Target, a DUF982 domain-containing protein from the Rhizobium/Agrobacterium group: MKNVICFPAHRQRIEIKRCAGNLDRLNGEAASRYWREEMRLLAARLSAIGMCEAEVSKQALLFTGAVMEEMQRAYAERAITAE

Starting binder, a nanobody (VHH): EVQLLESGGGLVQPGGSLRLSCAASGRTFSIVSMGWFRQAPGKGREFVATIYWSKGTAYYGDSVKGRFTISRDNSKNTAYLQMNSLRAEDTAVYYCAAATYPSPNFVSAEVYDYWGQGTQVTVSS

Predicted complex (target, then binder):
Amino acid sequence: MKNVICFPAHRQRIEIKRCAGNLDRLNGEAASRYWREEMRLLAARLSAIGMCEAEVSKQALLFTGAVMEEMQRAYAERAITAE
Amino acid sequence: EVQLLESGGGLVQPGGSLRLSCAASGRTFSIVSMGWFRQAPGKGREFVATIYWSKGTAYYGDSVKGRFTISRDNSKNTAYLQMNSLRAEDTAVYYCAAATYPSPNFVSAEVYDYWGQGTQVTVSS
């Protein structure tokens, strides 16, 4: 599924990896607060280009899923390397 | 703010089955994953299963893999835990949990921001 976030595809991957890296360095309340702010900023950007609330929510969910997948991939690679 | 309500617990014989439900309400759009932990008397909370909300990818604890299946219905904001081939050691209070941020540490209770009240599952002959 193609993201409708206003970044080109390669910029989208950069943002996914940035968020994954930042979350990996955080835990608990700090991670929750960071993510809430990131989602607030994403929502603001999408709204600014005219996207309605329902579409903004859908894109936020898709982006969240992509970040989760990136974190799991990176975590699995570290576990292999640390052995 | 998210509220979680579990249901479906009860008494069942060994080898039997139960299906737990966890209905989320409130700001459910923030849910990233939902899952279950369980706590037997005198023990700590043990990870049972979790499901990622967007893609439906599921993960299981070793002690329940092959016997339990977690699923979700995004339209109802509800997760389900189908528990088959139940054993005495599955006896515990089962707690639904929801995480509102991505984390690879889904087996750790501290990743989950919201918790249900717990539902008792008792496996006894």

The site was largely helical, and both chains are numbered sequentially, without an antibody numbering scheme. In the starting design, the binder's CDR3 rested Tyr101, Pro102 and Pro104 on a mostly nonpolar target surface that included Leu23, Trp35, Val67, Met68, Met71 and Tyr75. CDR1 touched target Thr64, and CDR2 reached target Leu61, Met68, Glu69 and Gln72. Nothing here was measured: every structure and every effect on binding was predicted.

V32Y was predicted to be unfavorable for binding relative to the starting design. Binder Val32, in CDR1, had packed against target Thr64, whereas the tyrosine variant could not be placed reliably on the target. The much larger ring may have been hard to accommodate so close to the helix.

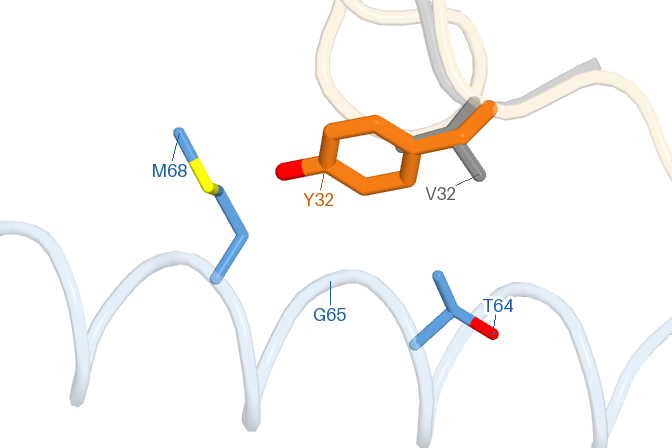
V32Y beside target Thr64, Gly65 and Met68, with the old side chain gray, the new one orange and target residues blue. Each close-up shows one of several predicted models, with close polar atoms joined by dashes; the discussion ignores those that don't recur across predictions.

Upon Y52L+T100I+Y101D, the complex was predicted to form less readily. In the binder, Tyr52 had packed on target Met68 and Gln72 and hydrogen-bonded to the latter, Thr100 had grazed target Ser32 and Trp35, and Tyr101 had lain against target Ala31, Ser32 and Trp35. The variant had no well-defined binding mode. Two aromatic rings were removed and a charge added at once, so no single mutation could be blamed.

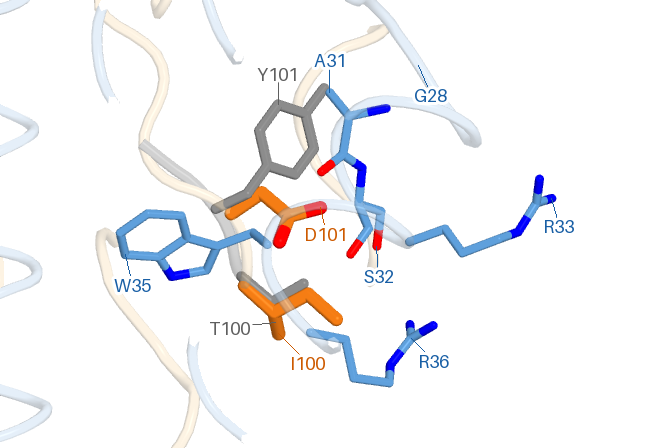
Y101D and T100I, laid onto the earlier design's pose, near target Ala31, Ser32, Arg33, Trp35 and Arg36.

The Y101S variant was expected to be less able to bind the target. Serine kept a hydroxyl at this CDR3 position but lacked the ring that had covered target Ala31, Ser32 and Trp35, and its complex could not be modelled with confidence. The broad surface of the ring therefore seemed to matter.

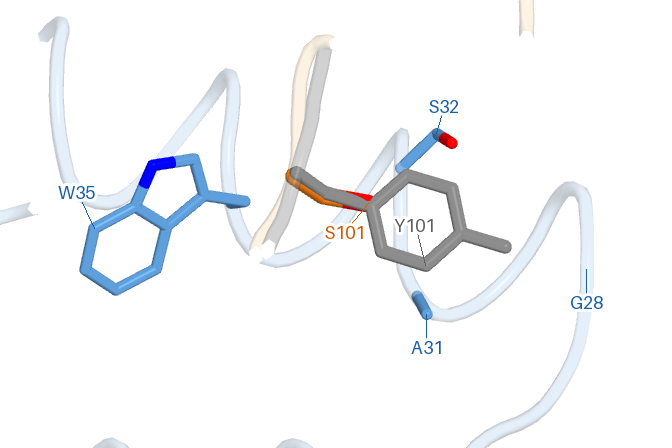
Y101S with target Gly28, Ala31, Ser32 and Trp35.

K55R was computed to be neutral for binding, and the starting design was retained. Binder Lys55, in CDR2, had packed against target Glu69 and formed a salt bridge with it, and arginine did both as well. Either long, positive side chain apparently suited this carboxylate.

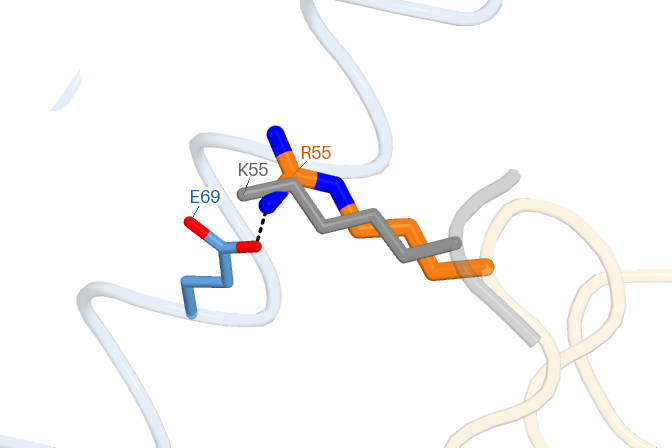
K55R with target Glu69.

With S103P, the modelled complex formed less readily. Binder Ser103 had only brushed target Met68 and Met71, and the variant found no reliable position on the target. So light a contact did not explain the result. A third consecutive proline, between binder Pro102 and Pro104, may have restricted CDR3 to an unsuitable shape.

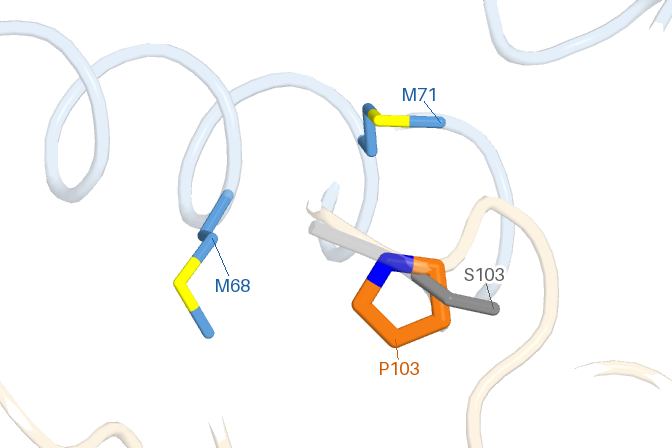
S103P with target Met68 and Met71.

S54R+Y101S+P102S was predicted to leave the nanobody less able to bind. Binder Ser54 had contacted target Leu61, and binder Pro102 had nestled among target Leu23, Trp35, Thr64, Val67 and Met68. The variant's placement was uncertain. Serines at both 101 and 102 would remove much of the nonpolar surface facing target Trp35, but Y101S was already unfavorable alone, so the roles of the other two mutations remained unresolved.

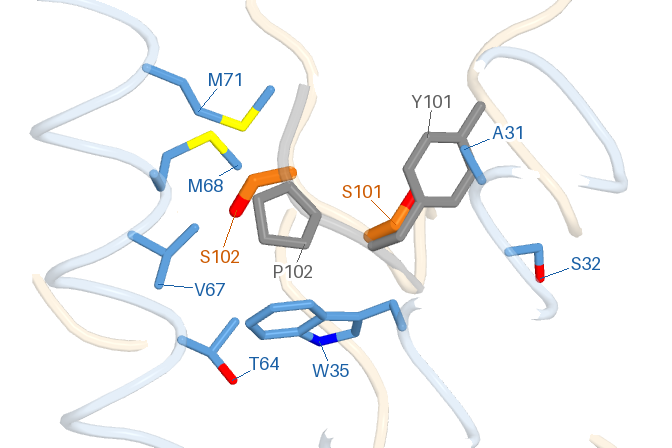
P102S and Y101S, laid onto the earlier design's pose, near target Ser32, Trp35, Thr64, Val67 and Met68.

T57V was neutral for predicted binding and was not kept. Neither threonine nor the similarly sized valine made a persistent target contact from this CDR2 position. Binder Ser54 lost its contact with target Leu61 at no evident cost, suggesting that this contact contributed little.

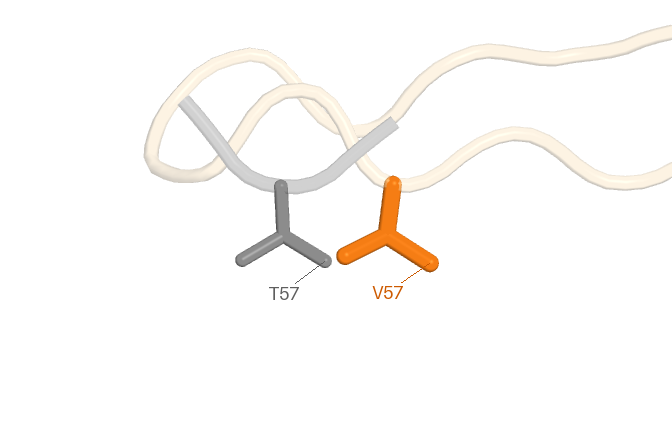
T57V, with no target residue close enough to be drawn.

Upon Y101D alone, the complex was expected to form less readily. The binder's ring against target Ala31, Ser32 and Trp35 gave way to a short, charged side chain, and no dependable arrangement of the two proteins emerged. Aspartate probably both covered too little of this patch and was costly to remove from water.

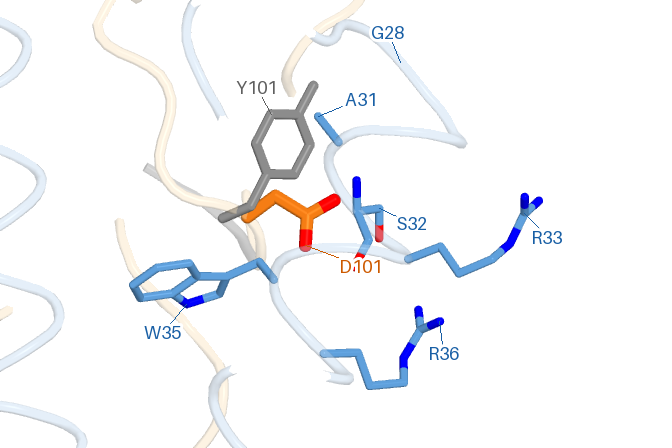
Y101D, laid onto the earlier design's pose, near target Ala31, Ser32, Arg33, Trp35 and Arg36.

The Y101L variant was also predicted to be less able to bind. Leucine preserved nonpolar character where the binder had met target Ala31, Ser32 and Trp35, yet the binding mode was again poorly defined. Together with the serine and aspartate results, this suggested a need for a flat aromatic ring beyond hydrophobicity alone.

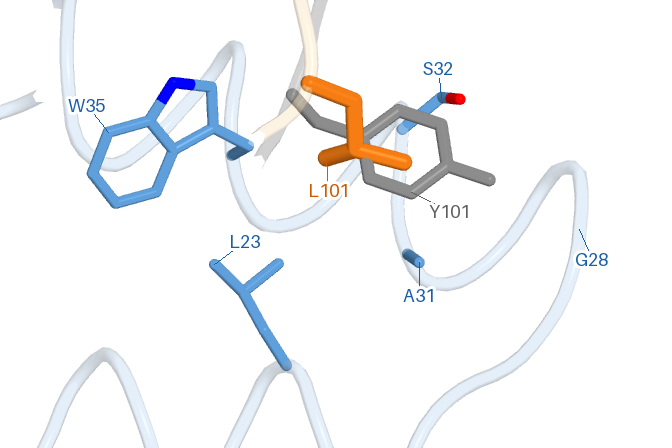
Y101L with target Leu23, Gly28, Ala31, Ser32 and Trp35.

Y52K was computed to be neutral for binding, leaving the starting sequence as the best design so far. Like tyrosine, lysine at this CDR2 position packed on target Met68 and hydrogen-bonded to target Gln72, although packing against Gln72 was lost. Binder Lys55 also stopped packing on target Glu69. A long side chain with a polar tip could apparently stand in for the ring in this setting.

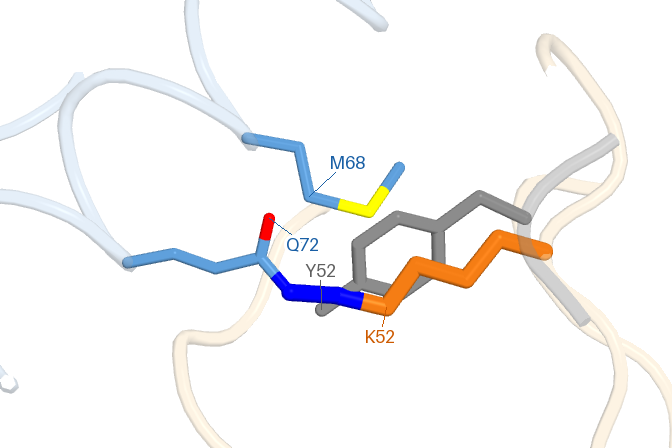
Y52K with target Met68 and Gln72.

Upon N105R, the complex was predicted to form more readily, and this variant became the best design so far. Binder Asn105, in CDR3, had made no lasting contact, whereas arginine reached target Tyr75 and packed against it. Its length and flat, charged end suit an aromatic partner, which may account for the gain.

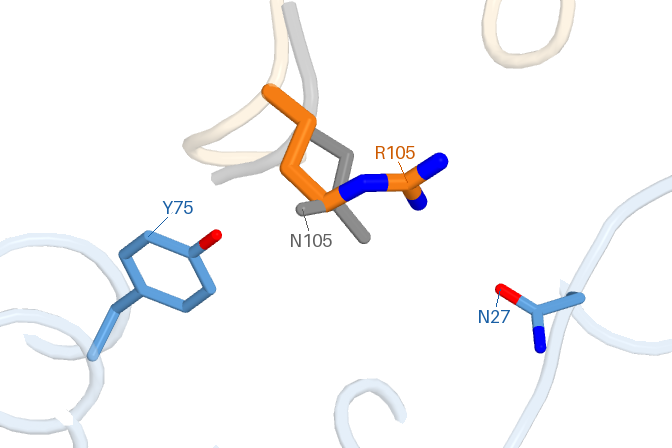
N105R with target Asn27 and Tyr75.

S33F+Y101F+P104I, added to N105R, was expected to leave the nanobody better able to bind, and all three mutations were carried forward. In CDR1, Ser33 had lacked a stable contact, while Phe33 packed on target Met68, whose flexible, sulfur-containing side chain suits aromatic rings. Binder Phe101 stayed on target Ala31, Ser32 and Trp35, though without the Leu23 contact that tyrosine had made in the preceding design. Binder Ile104 covered target Met71, Gln72 and Tyr75, as proline had. Binder Val32 and Ser54 no longer packed on target Thr64 and Leu61, respectively. The gain could not be assigned to one mutation, but the hydroxyl at position 101 appeared dispensable.

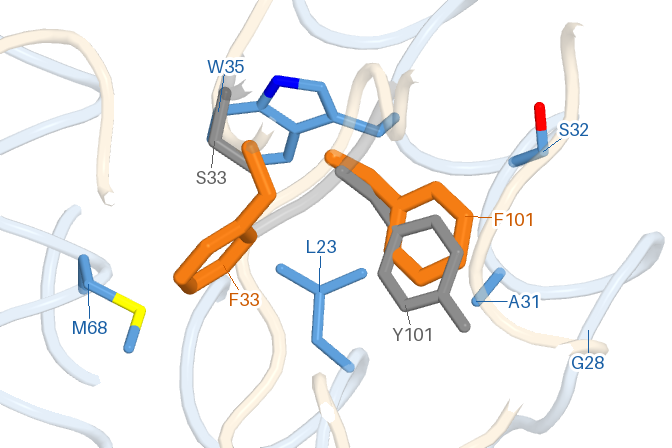
Y101F and S33F with target Leu23, Ala31, Ser32, Trp35 and Met68.

V32Y, in this new background, was predicted to be strongly unfavorable for binding. Binder Val32 had by now only grazed target Thr64, whereas tyrosine packed on target Thr64 and Trp35 and hydrogen-bonded to Trp35. Elsewhere, binder Phe101, Pro102 and Glu110 gained contacts with target Gly28, Met71 and Asn27, respectively, but binder Tyr52 came away from target Met68, and Pro102 from target Val67. The bulky ring probably shifted the interface, at a cost that its new contacts did not repay.

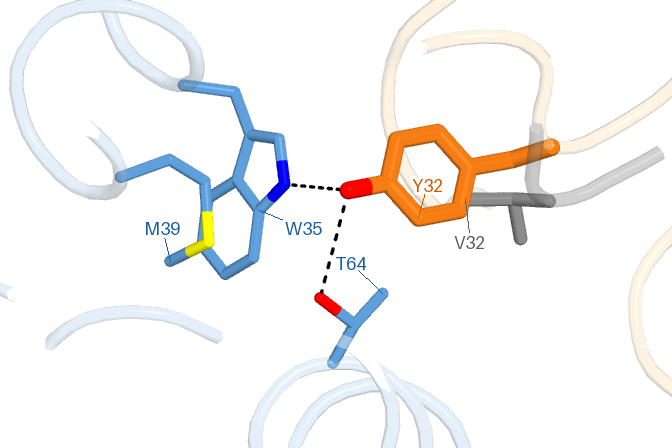
V32Y with target Trp35, Met39 and Thr64.

Upon D113P, the modelled complex formed much more readily, making this the best design so far. Binder Asp113, late in CDR3, had hydrogen-bonded to target Ser32, while proline packed on target Gly28 and Glu29. Binder Glu110 gained a backbone-to-backbone hydrogen bond with target Gly28, and binder Arg105 gained both a salt bridge with target Asp24 and a hydrogen bond to its backbone. Proline may have held CDR3 in a shape that fitted the target loop from Leu26 to Gly28. Removing a negative charge near target Glu29 may also have helped.

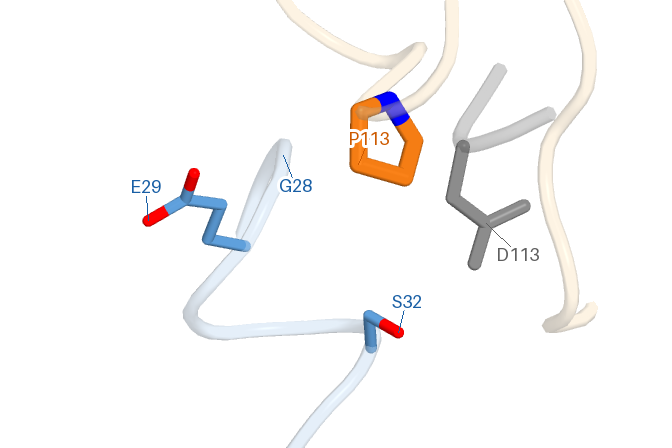
D113P with target Gly28, Glu29 and Ser32.

The R105L variant was predicted to be far less able to bind. In the best design so far, binder Arg105 formed a salt bridge with target Asp24 and hydrogen-bonded to target Asn27 and to the backbone of Asp24 and Leu26. Leucine, with no charge or side-chain donors, merely brushed Asn27. A new contact between binder Phe101 and target Gly28 evidently did not compensate.

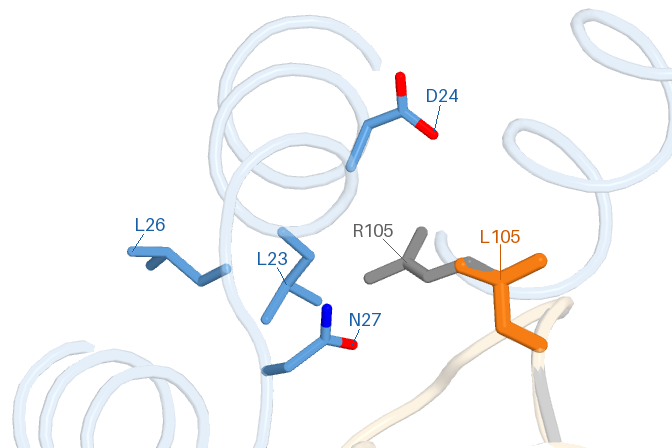
R105L with target Leu23, Asp24, Leu26 and Asn27.

Y52Q was computed to be strongly unfavorable for binding. Binder Tyr52 now lay only lightly against target Gly65 and Met68, as did glutamine, so the local contacts did not explain the result. Binder Tyr59 gained a hydrogen bond to target Gln72, but binder Val111 and Pro113 lost their contacts with target Gly28, and binder Tyr114 lost its hydrogen bond to target Ser32. Tyrosine may have indirectly supported this CDR3 arrangement, although lysine had been tolerated in the starting design.

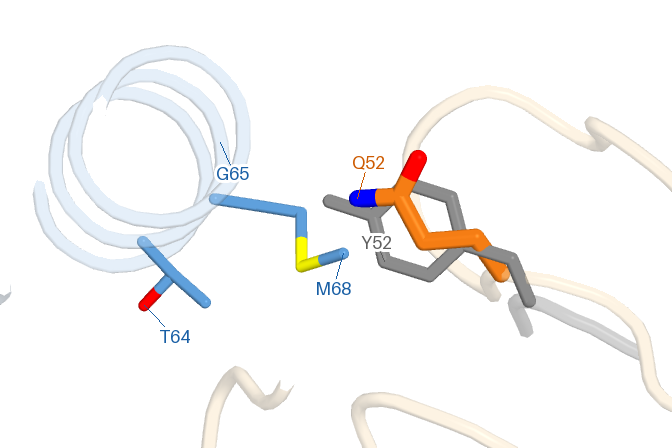
Y52Q with target Thr64, Gly65 and Met68.

With R105Q, the complex was expected to form less readily. Glutamine can donate hydrogen bonds, but it made only a glancing contact with target Asn27 and reproduced none of the arginine's bonds to target Asp24, Leu26 and Asn27. Polarity alone seemed insufficient without the reach and positive charge of arginine.

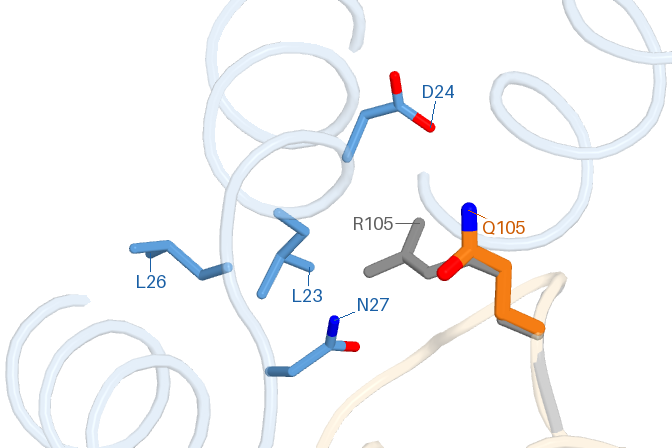
R105Q with target Leu23, Asp24, Leu26 and Asn27.

F101G+Y112W+Y114S was predicted to leave the nanobody much less able to bind. Binder Phe101 had packed on target Leu23, Ala31, Ser32 and Trp35, whereas glycine scarcely reached Trp35. Binder Trp112, like the tyrosine before it, only skimmed target Gly28. Binder Ser114 did not keep the tyrosine's hydrogen bond to target Ser32, and binder Phe106 came away from target Met68. Loss of the ring at 101 fitted the earlier results there, but its share could not be separated from the other mutations.

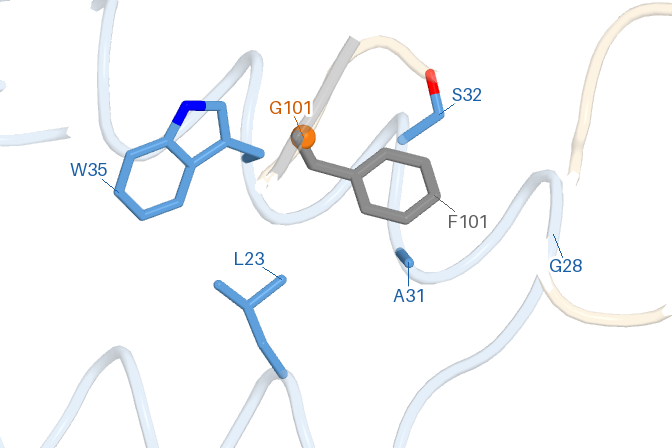
F101G with target Leu23, Gly28, Ala31, Ser32 and Trp35.

R105N+V111A+P113Q was strongly unfavorable for predicted binding. Binder Asn105 made none of the arginine's bonds to target Asp24, Leu26 and Asn27, and binder Ala111 lacked the valine's backbone hydrogen bond to target Gly28. Binder Gln113 packed on target Ser32, where proline had covered Gly28 and Glu29. The hydrogen bonds from binder Glu110 to target Gly28 and from binder Tyr114 to target Ser32 also disappeared. The mutations together seemed to release CDR3 from the target loop.

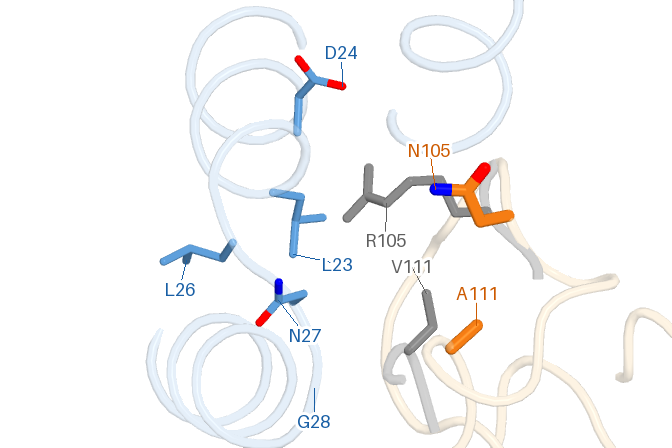
R105N and V111A with target Leu23, Asp24, Leu26, Asn27 and Gly28.

The best design overall carried S33F+Y101F+P104I+N105R+D113P. It had a confidently modelled interface and was predicted to bind far better than the start.

Its sequence was: EVQLLESGGGLVQPGGSLRLSCAASGRTFSIVFMGWFRQAPGKGREFVATIYWSKGTAYYGDSVKGRFTISRDNSKNTAYLQMNSLRAEDTAVYYCAAATFPSIRFVSAEVYPYWGQGTQVTVSS

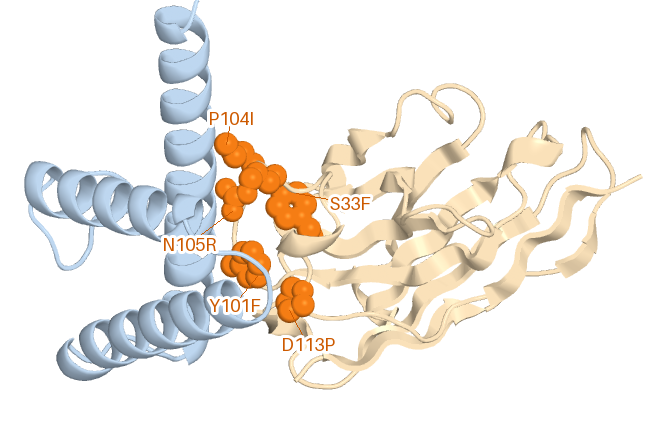
The final complex, with the target pale blue, the binder pale orange and side chains that differ from the start as orange spheres.

The predictions favored a binder that covered the target's nonpolar helical surface and also engaged the adjoining loop, chiefly through CDR3. On the helices, this meant an aromatic ring at binder position 101 against target Trp35, with Pro102 beside it among target Leu23, Val67 and Met68. Binder Phe33 and Phe106 on target Met68, and Ile104 on target Met71 and Tyr75, extended this cover, although their individual contributions were not isolated. At the loop, the predictions favored arginine at 105 for target Asp24, Leu26 and Asn27, and proline at 113 against target Gly28 and Glu29, accompanied by backbone hydrogen bonds from binder Glu110 and Val111 to Gly28.

Around the edge, binder Thr100 and Tyr114 hydrogen-bonded to target Ser32, and either lysine or arginine at 55 suited target Glu69. Target Arg36 formed a salt bridge with binder Glu1 but also lay close to the like charge of binder Arg27, a pairing that went untested. The predictions argued against nonaromatic residues at binder position 101, shorter uncharged residues at 105, tyrosine at 32, proline at 103 and glutamine at 52.